# A helical minibinder against the ATP synthase delta subunit

The surface this binder covers is a stretch of β-strands and their adjoining loops, where aliphatic side chains lie among small polar ones and a glutamate sits at one edge. It belongs to the mitochondrial ATP synthase F(1) complex subunit delta from Percomorphaceae.

Target sequence: MMAARFLRRTVPLFRSVRSYAEAASGAPQMSFTFASPTQVFFKEASVKQVDVPTLTGAFGILPAHVPTLQVLRPGVVTVFSDDGSSTKYFVSSGSVTVNVDSSVQLLAEEAVPLDQLDVAAAKANLEKAQADLAGTTDEAARAEVQISIEANEAIVKALE

Starting binder, 64 residues: NEEKIKELVSLMMKYEEAQMSEYGSEDEYEEYFEEMMELKQELSLKDQFKAVREFIREIRLLNQ

A model of the two together, with the target as the first chain:
């Protein structure tokens, strides 16, 4: 049953978008939550912009961004605070969800402030993961080893 | 709540499939997204992580 067709959204979508934009008539703000299973970096914090690395590419999230769910890829998340400062984090995998009310939730399995990373450790982990790939035949296990390679390569690149 | 976690994963997978479909429509994935967000509000952050972990595992297996 495909009753929720493209044309149905013309009227209610227009009303929803207009109401959404009118509610954000003041200074642009988003409610940002960024956490890993072991740590909460931001909880419903007001921020200007968040840049995220996703499987489809890197993109910036601004207030009033359209609702979306994206899958993270290993890379750098940058959080631009209202005071003009920015903070960078490395993430390995996870998801980012933007809701209609401009709340944004970034849940990463591994996340660490970029300035706490050890490039020598990342290079050692990269060499180990590359060696492990040669001995790994299970497709799911190979995928996880490839993720580790991508993550450690991204760390080395970000710190060089 | 394991049942809600499994439902959330299912909705995330349906959303992803609908968004990537050549014949999908905005109405299909908008419905899944709305249900997904309602269910996320019923779950703790810890339970949401369980759903995210399983969702990513399934996505990576599909995209091998």
């Amino acid at each position: 049953m495909m009753a929720a067709r493209f044309l149905r959204r013309t009227v209610p979508l227009f009303r929803s978008v207009r109401s959404y934009a009118e509610a954000a008539s003041g200074a642009p703000q988003m409610s940002f939550t960024f956490a890993s299973p072991t740590q909460v970096f931001f909880k419903e914090a007001s921020v200007k912009q968040v840049d995220v690395p996703t499987l489809t590419g890197a993109f910036g999230i601004l207030p009033a961004h359209v609702p979306t769910l994206q899958v993270l890829r290993p890379g750098v998340v940058t959080v631009f605070s209202d005071d003009g400062s920015s903070t960078k984090y490395f993430v390995s995998s996870g998801s980012v969800t933007v809701n209609v009310d401009s709340s944004v939730q970034l849940l990463a399995e591994e996340a660490v402030p970029l300035d706490q990373l050890d490039v020598a450790a990342a290079k050692a982990n990269l060499e180990k993961a590359q060696a492990d790939l040669a001995g790994t035949t299970d497709e799911a296990a190979r995928a996880e080893v490839q993720i580790s390679i991508e993550a450690n390569e991204a760390i080395v690149k970000a710190l060089e | 709540n394991e049942e809600k976690i499994k439902e959330l994963v299912s909705l995330m997978m349906k959303y992803e499939e609908a968004q990537m479909s050549e014949y999908g429509s905005e109405d299909e994935y908008e419905e899944y997204f709305e249900e997904m967000m309602e269910l996320k509000q019923e779950l703790s952050l810890k339970d949401q992580f369980k759903a995210v972990r399983e969702f990513i595992r399934e996505i990576r297996l599909l995209n091998q």

All structures and effects on binding described here are computed, and none has been tested by experiment.

At the start, helix 1 of the binder rests M12 and Y15 against target L69. Helix 2 brings F33, M36, M37 and K40 to the region around target L69, T97, N99 and Q105. Helix 3 covers target P37, V71, G94 and L107, and reaches E109 and I147.

## Round 1: F33Y/K40L/R53L

With F33Y/K40L/R53L in place, the binder is predicted to fall far short of the starting design. Originally, binder F33 lies against target P67, T68, T97 and N99, binder K40 hydrogen-bonds to target Q105, and binder R53 forms a salt bridge with target E109. Leucine can make neither polar interaction, which may contribute. The variant cannot be placed reliably on the target, however, so its contacts are unknown and no single substitution can be blamed. All are discarded.

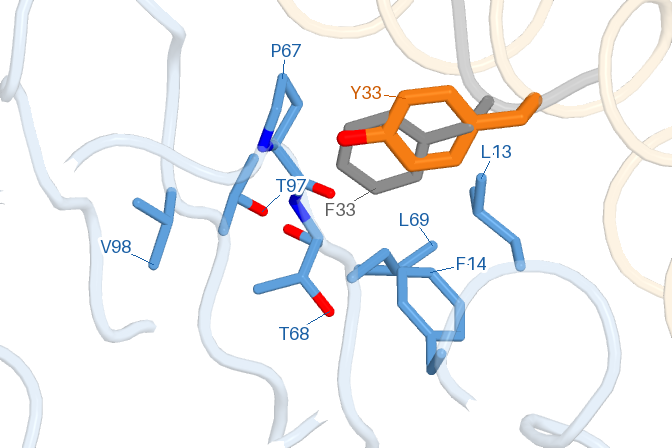
Binder F33Y, with the old side chain in gray, the new one in orange, and target residues including P67, T68 and T97 in blue. These views use one predicted model apiece and draw its polar contacts as dashes; the discussion ignores those that don't recur across predictions.

## Round 2: F49N

With F49N in place, predicted binding stays about level. On helix 3, the phenylalanine spans target A35, S36, P37, L107 and A108, whereas the smaller, polar asparagine gives up A35 and A108. The binder shifts, losing the salt bridge to target E109 but bringing its L45 onto target T33 and its V52 onto target L107. These gains may offset the losses. The starting design is retained.

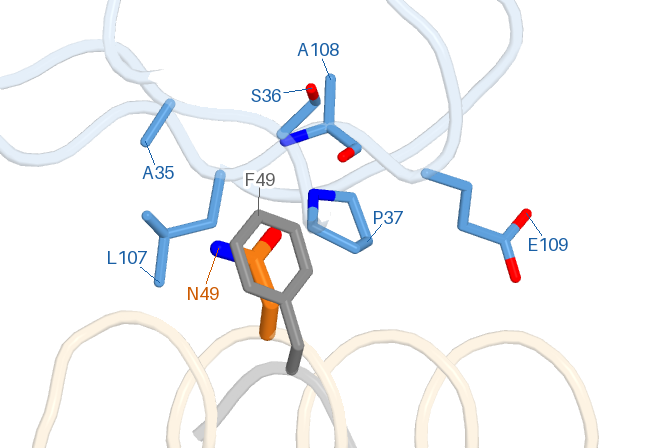
Binder F49N beside target A35, S36, P37, L107 and A108.

## Round 3: E26K/M36G/F55L

E26K/M36G/F55L takes predicted binding down from that of the starting design. On helix 2, position 26 has no lasting contact in either form, while glycine at 36 removes the methionine that touched target L69. On helix 3, leucine at 55 keeps target L69 but no longer reaches V71. The binder moves, and its K40 gains a hydrogen bond to target T97. Thinner hydrophobic coverage and glycine's low helix propensity are both plausible costs, and the set is dropped.

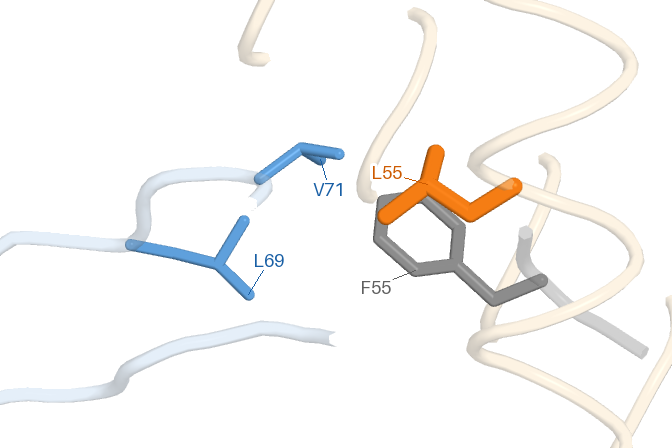
Binder F55L with target L69 and V71.

## Round 4: F49Y

In the F49Y variant, modeled recognition of the target is poorer than in the starting design. Tyrosine keeps target P37, L107 and A108 and hydrogen-bonds to the backbone of E109, but leaves A35 and S36. Binder V52 also gains target L107. Accommodating the hydroxyl may draw the ring out of its seat, at a price the new bond does not repay. F49 stays.

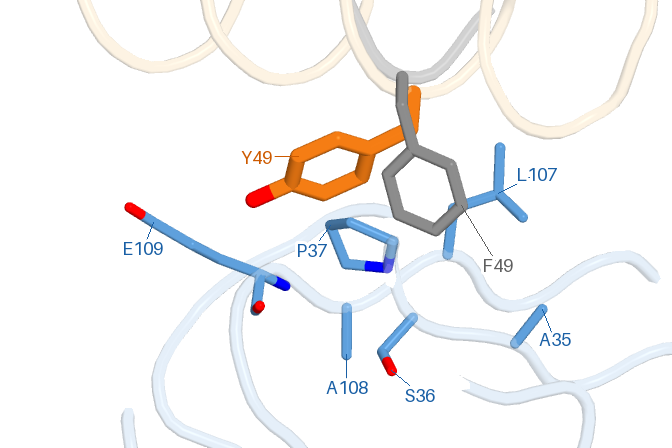
Binder F49Y among target A35, S36, P37, L107 and E109.

## Round 5: D27N/K40Y/I59V

For D27N/K40Y/I59V, the prediction is no real difference from the starting design. Position 27 on helix 2 has no steady partner before or after, and valine at 59 on helix 3 loses a glancing contact with target L55. Tyrosine at 40 preserves the hydrogen bond to target Q105, although both it and binder F33 leave target T97 as the binder shifts. Keeping that bond may matter more than keeping the lysine's charge. None of these changes is adopted.

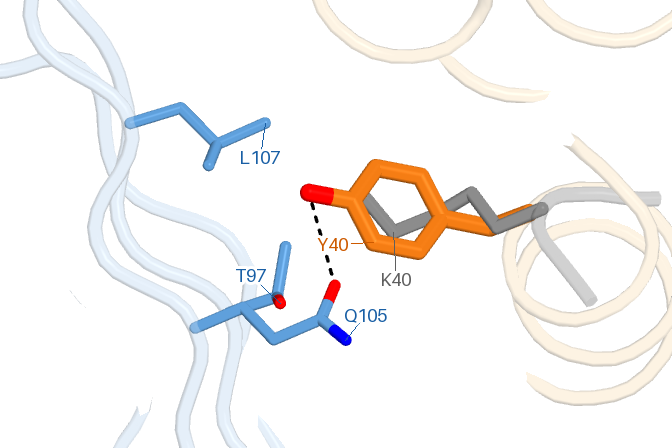
Binder K40Y near target T97, Q105 and L107.

## Round 6: F33L

The substitution F33L improves computed binding relative to the starting design. Leucine keeps target P67 and T68 but gives up T97 and N99, and binder M37 also leaves target T97. As the binder resettles, its Y15 packs against target T68 and hydrogen-bonds to that residue and to the backbone of L69. The benefit may therefore be indirect, with a smaller side chain on helix 2 letting helix 1 engage. F33L is carried forward.

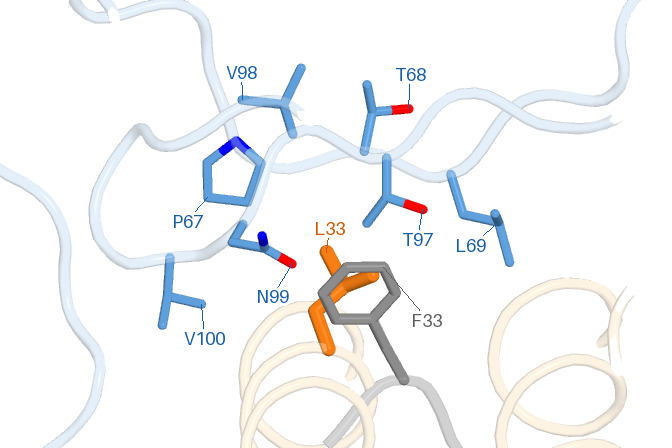
Binder F33L beside target P67, T68, T97 and N99.

## Round 7: E16Y/Y29K/I59V

With E16Y/Y29K/I59V in place, the binder is predicted to outbind the best design so far. On helix 1, a glutamate with no stable contact becomes a tyrosine lying on target L69, a natural partner for an aromatic ring. Binder V59 now packs against target V71, while position 29 on helix 2 remains unengaged.

The binder shifts again. Its Q19 takes over the hydrogen bonds to target T68 and the L69 backbone, its Y15 bonds instead to the backbone of target P67, and its E30 leaves that proline. The credit cannot be divided, and I59V made no such contact in round 5. All three substitutions join F33L in the best design so far.

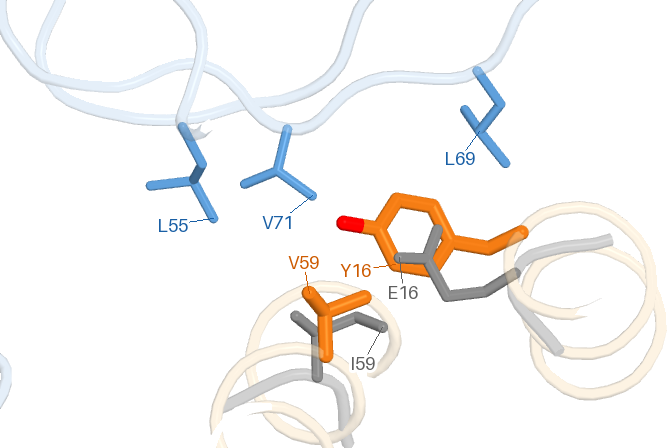
Binder E16Y and I59V with target L55, L69 and V71.

## Round 8: L33F/V59A/R60Y

With L33F/V59A/R60Y in place, modeled binding holds about level with the best design so far. Phenylalanine at 33 regains target T97, as does binder M37. Alanine at 59 only grazes target V71, but tyrosine at 60 keeps the arginine's contact with target I147 and adds L55 and V71, perhaps covering for its smaller neighbor. The salt bridge to target E109 disappears, again without a clear net cost. The variant is set aside.

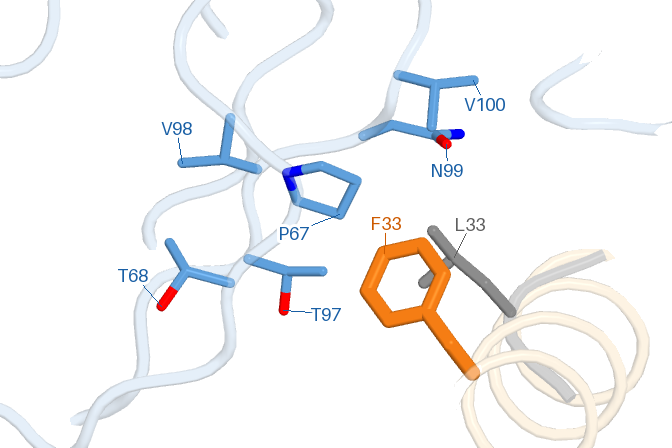
Binder L33F near target P67, T97 and N99.

## Round 9: F49W

F49W sends predicted binding far below that of the best design so far. Tryptophan still meets target S36, P37, L107, A108 and E109 but loses A35, and binder V52 comes away from target G94. These modest changes hardly explain so large a drop. Since asparagine is tolerated and tyrosine is not, a reasonable inference is that the site has little room for anything larger than phenylalanine, which is kept.

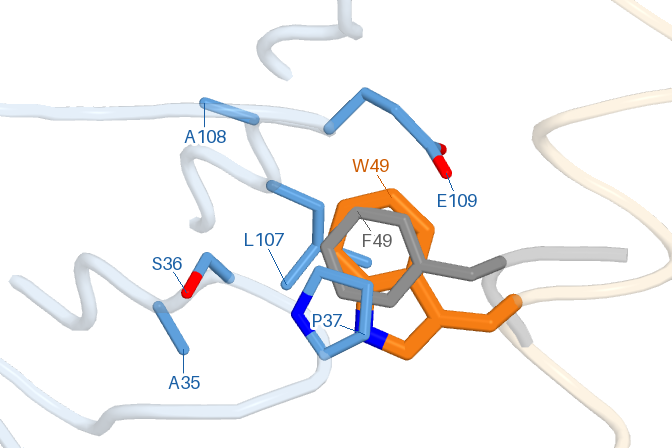
Binder F49W among target A35, P37, L107, A108 and E109.

## Round 10: E30M/K40A/R53W

In the E30M/K40A/R53W variant, recognition is predicted to be far poorer than in the best design so far. Methionine at 30 turns a light touch on target V100 into packing, and tryptophan at 53 spreads over target P37, A108 and E109 but cannot form the salt bridge. Alanine at 40 erases the lysine's hydrogen bonds to target T97 and Q105. Binder Q48 also loses its bond to target Q105, and binder Y16 leaves target L69. The added nonpolar contact seems a poor exchange for these interactions, and the set is rejected.

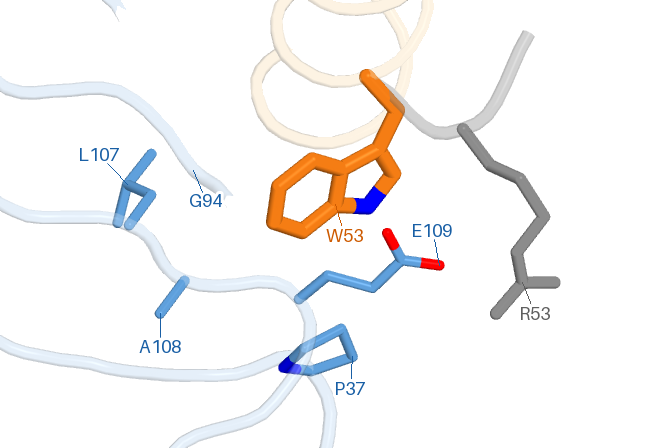
Binder R53W beside target P37, A108 and E109.

## Round 11: K40Q/F55Y/R60E

For K40Q/F55Y/R60E, the prediction is weaker binding than in the best design so far. Glutamine at 40 merely brushes target N99 and Q105, without the lysine's hydrogen bonds, and glutamate at 60 loses target I147. Tyrosine at 55 retains target L69 and V71 but brings a hydroxyl to that nonpolar patch. Helix 1 also rearranges, with binder Y16 leaving target L69. Any of these could contribute, and none of the substitutions is kept.

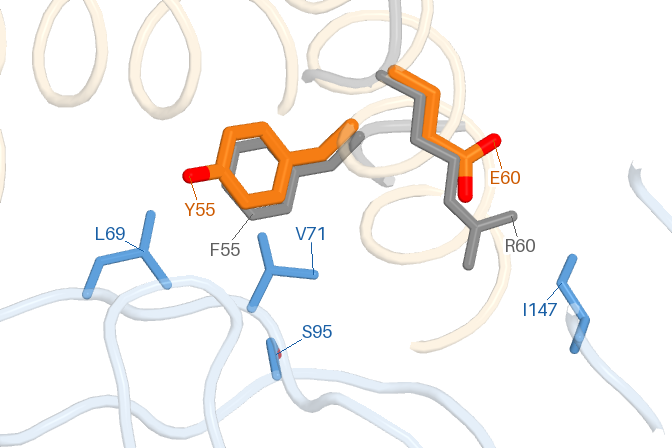
Binder F55Y and R60E with target L69, V71, S95 and I147.

## Round 12: V52T

The substitution V52T leaves computed binding essentially unchanged from the best design so far. On helix 3, valine sits against target G94 and L107, whereas threonine only skims these and S95. Similar in shape, threonine may be tolerated because this spot is partly polar. Valine remains.

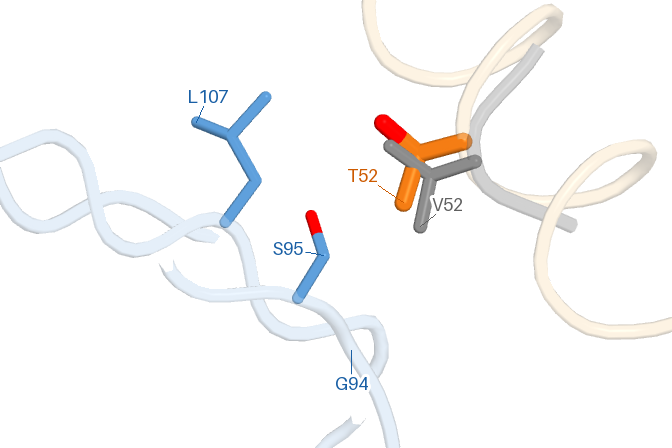
Binder V52T over target G94, S95 and L107.

## Round 13: L33F

With L33F alone in place, the binder is expected to match the best design so far. The ring keeps target P67 and N99 and adds T97. Binder Q19, M37 and I56 gain packing against target L69, T97 and S93, respectively. Leucine's earlier advantage thus appears to depend on context, perhaps fading once helix 1 has other ways to engage. L33 is retained.

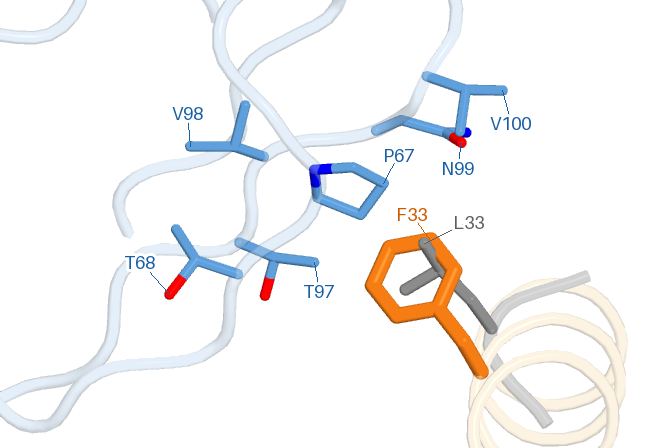
Binder L33F with target P67, T68, T97 and N99.

## Round 14: V52L

With V52L in place, predicted binding stays close to that of the best design so far. Leucine preserves the contacts with target G94 and L107 and extends to S95. Alongside the threonine result, this suggests a forgiving position where a little more or less packing scarcely matters. The change is not adopted.

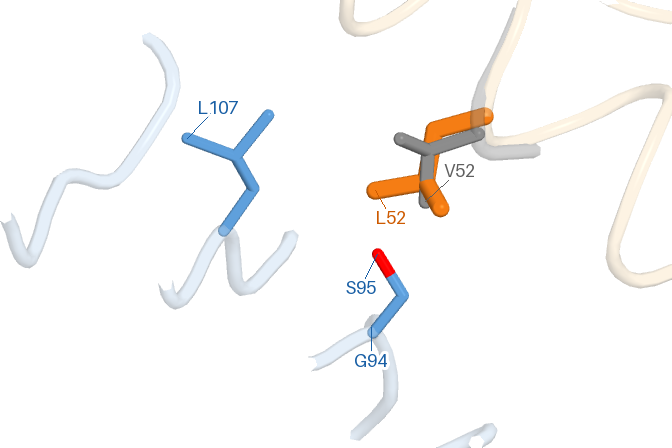
Binder V52L over target G94, S95 and L107.

## Round 15: L33F/V52T/I56V

L33F/V52T/I56V leaves modeled binding about flat against the best design so far. Phenylalanine again adds target T97, while threonine at 52 keeps target G94 and trades L107 for S95. One turn along helix 3, valine at 56 holds target V71 and G94 just as isoleucine does, so the missing carbon seems dispensable here. The best design so far stands.

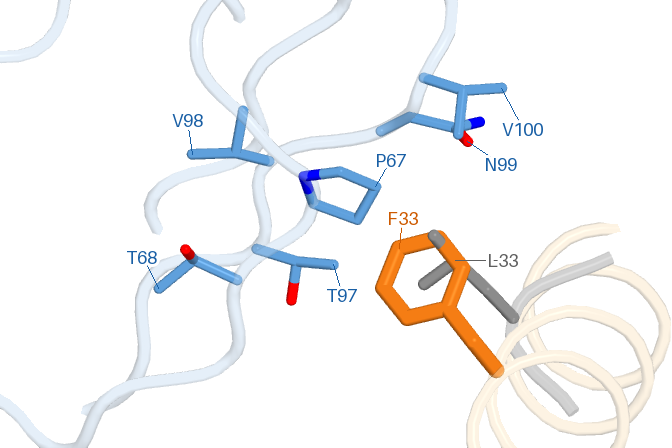
Binder L33F alongside target P67, T97, V98 and N99.

## Round 16: R60L

In the R60L variant, predicted recognition is about equal to that of the best design so far. Near the end of helix 3, the arginine rests on target I147, whereas leucine loses it and only grazes target L55. That contact probably contributes little by itself. R60 stays.

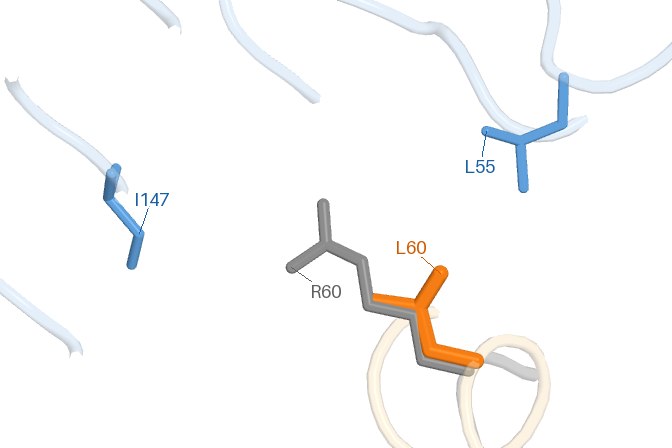
Binder R60L with target L55 and I147.

## Round 17: Y16E/R53K/F55M

For Y16E/R53K/F55M, the prediction is poorer binding than in the best design so far. Glutamate at 16 scarcely reaches target L69, and methionine at 55 leaves it while keeping target V71. Lysine at 53 still touches target E109 but, despite its charge, forms no salt bridge. Binder Q19 surrenders its hydrogen bonds to target T68 and L69, which return to binder Y15. Uncovering target L69 is a plausible cost, though it is not isolated, and the set is dropped.

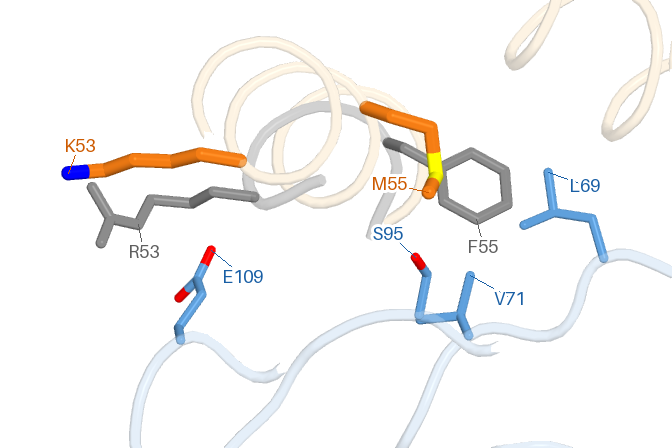
Binder F55M and R53K with target L69, V71, S95 and E109.

## The resulting design

The best design overall comes from round 7 and carries E16Y/Y29K/F33L/I59V. It is predicted to bind far better than the start, and its interface is modeled with confidence.

Final sequence: NEEKIKELVSLMMKYYEAQMSEYGSEDEKEEYLEEMMELKQELSLKDQFKAVREFIREVRLLNQ

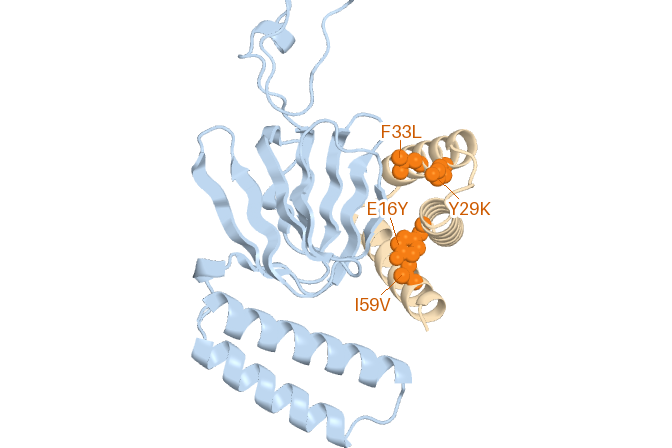
The final complex, with the target in pale blue, the binder in pale orange, and side chains that differ from the start as orange spheres.

## What this target wants from a binder

The predictions favor broad hydrophobic coverage of target L69 and V71, supplied by binder M12, Y15, Y16, F55, I56 and V59. Beside that patch, binder Y15 and Q19 offer hydrogen bonds to the target's P67–L69 segment. Every variant that replaces binder F55 fares worse, although always with other substitutions present.

At binder position 49, the models favor phenylalanine against target P37 and L107, tolerate asparagine, and penalize the larger tyrosine and tryptophan. Position 40 appears to want a side chain that hydrogen-bonds to target Q105, as lysine and tyrosine do. Arginine is the safest choice at 53, opposite target E109, though its salt bridge can be lost without a net penalty. The evidence for replacing 40 and 53 comes only from combined substitutions.

Binder positions 52 and 60 are more permissive, and 33 accepts leucine or phenylalanine in the final background. The predictions chiefly warn against crowding position 49, uncovering target L69, and trading the hydrogen bonds around target Q105 for nonpolar bulk elsewhere.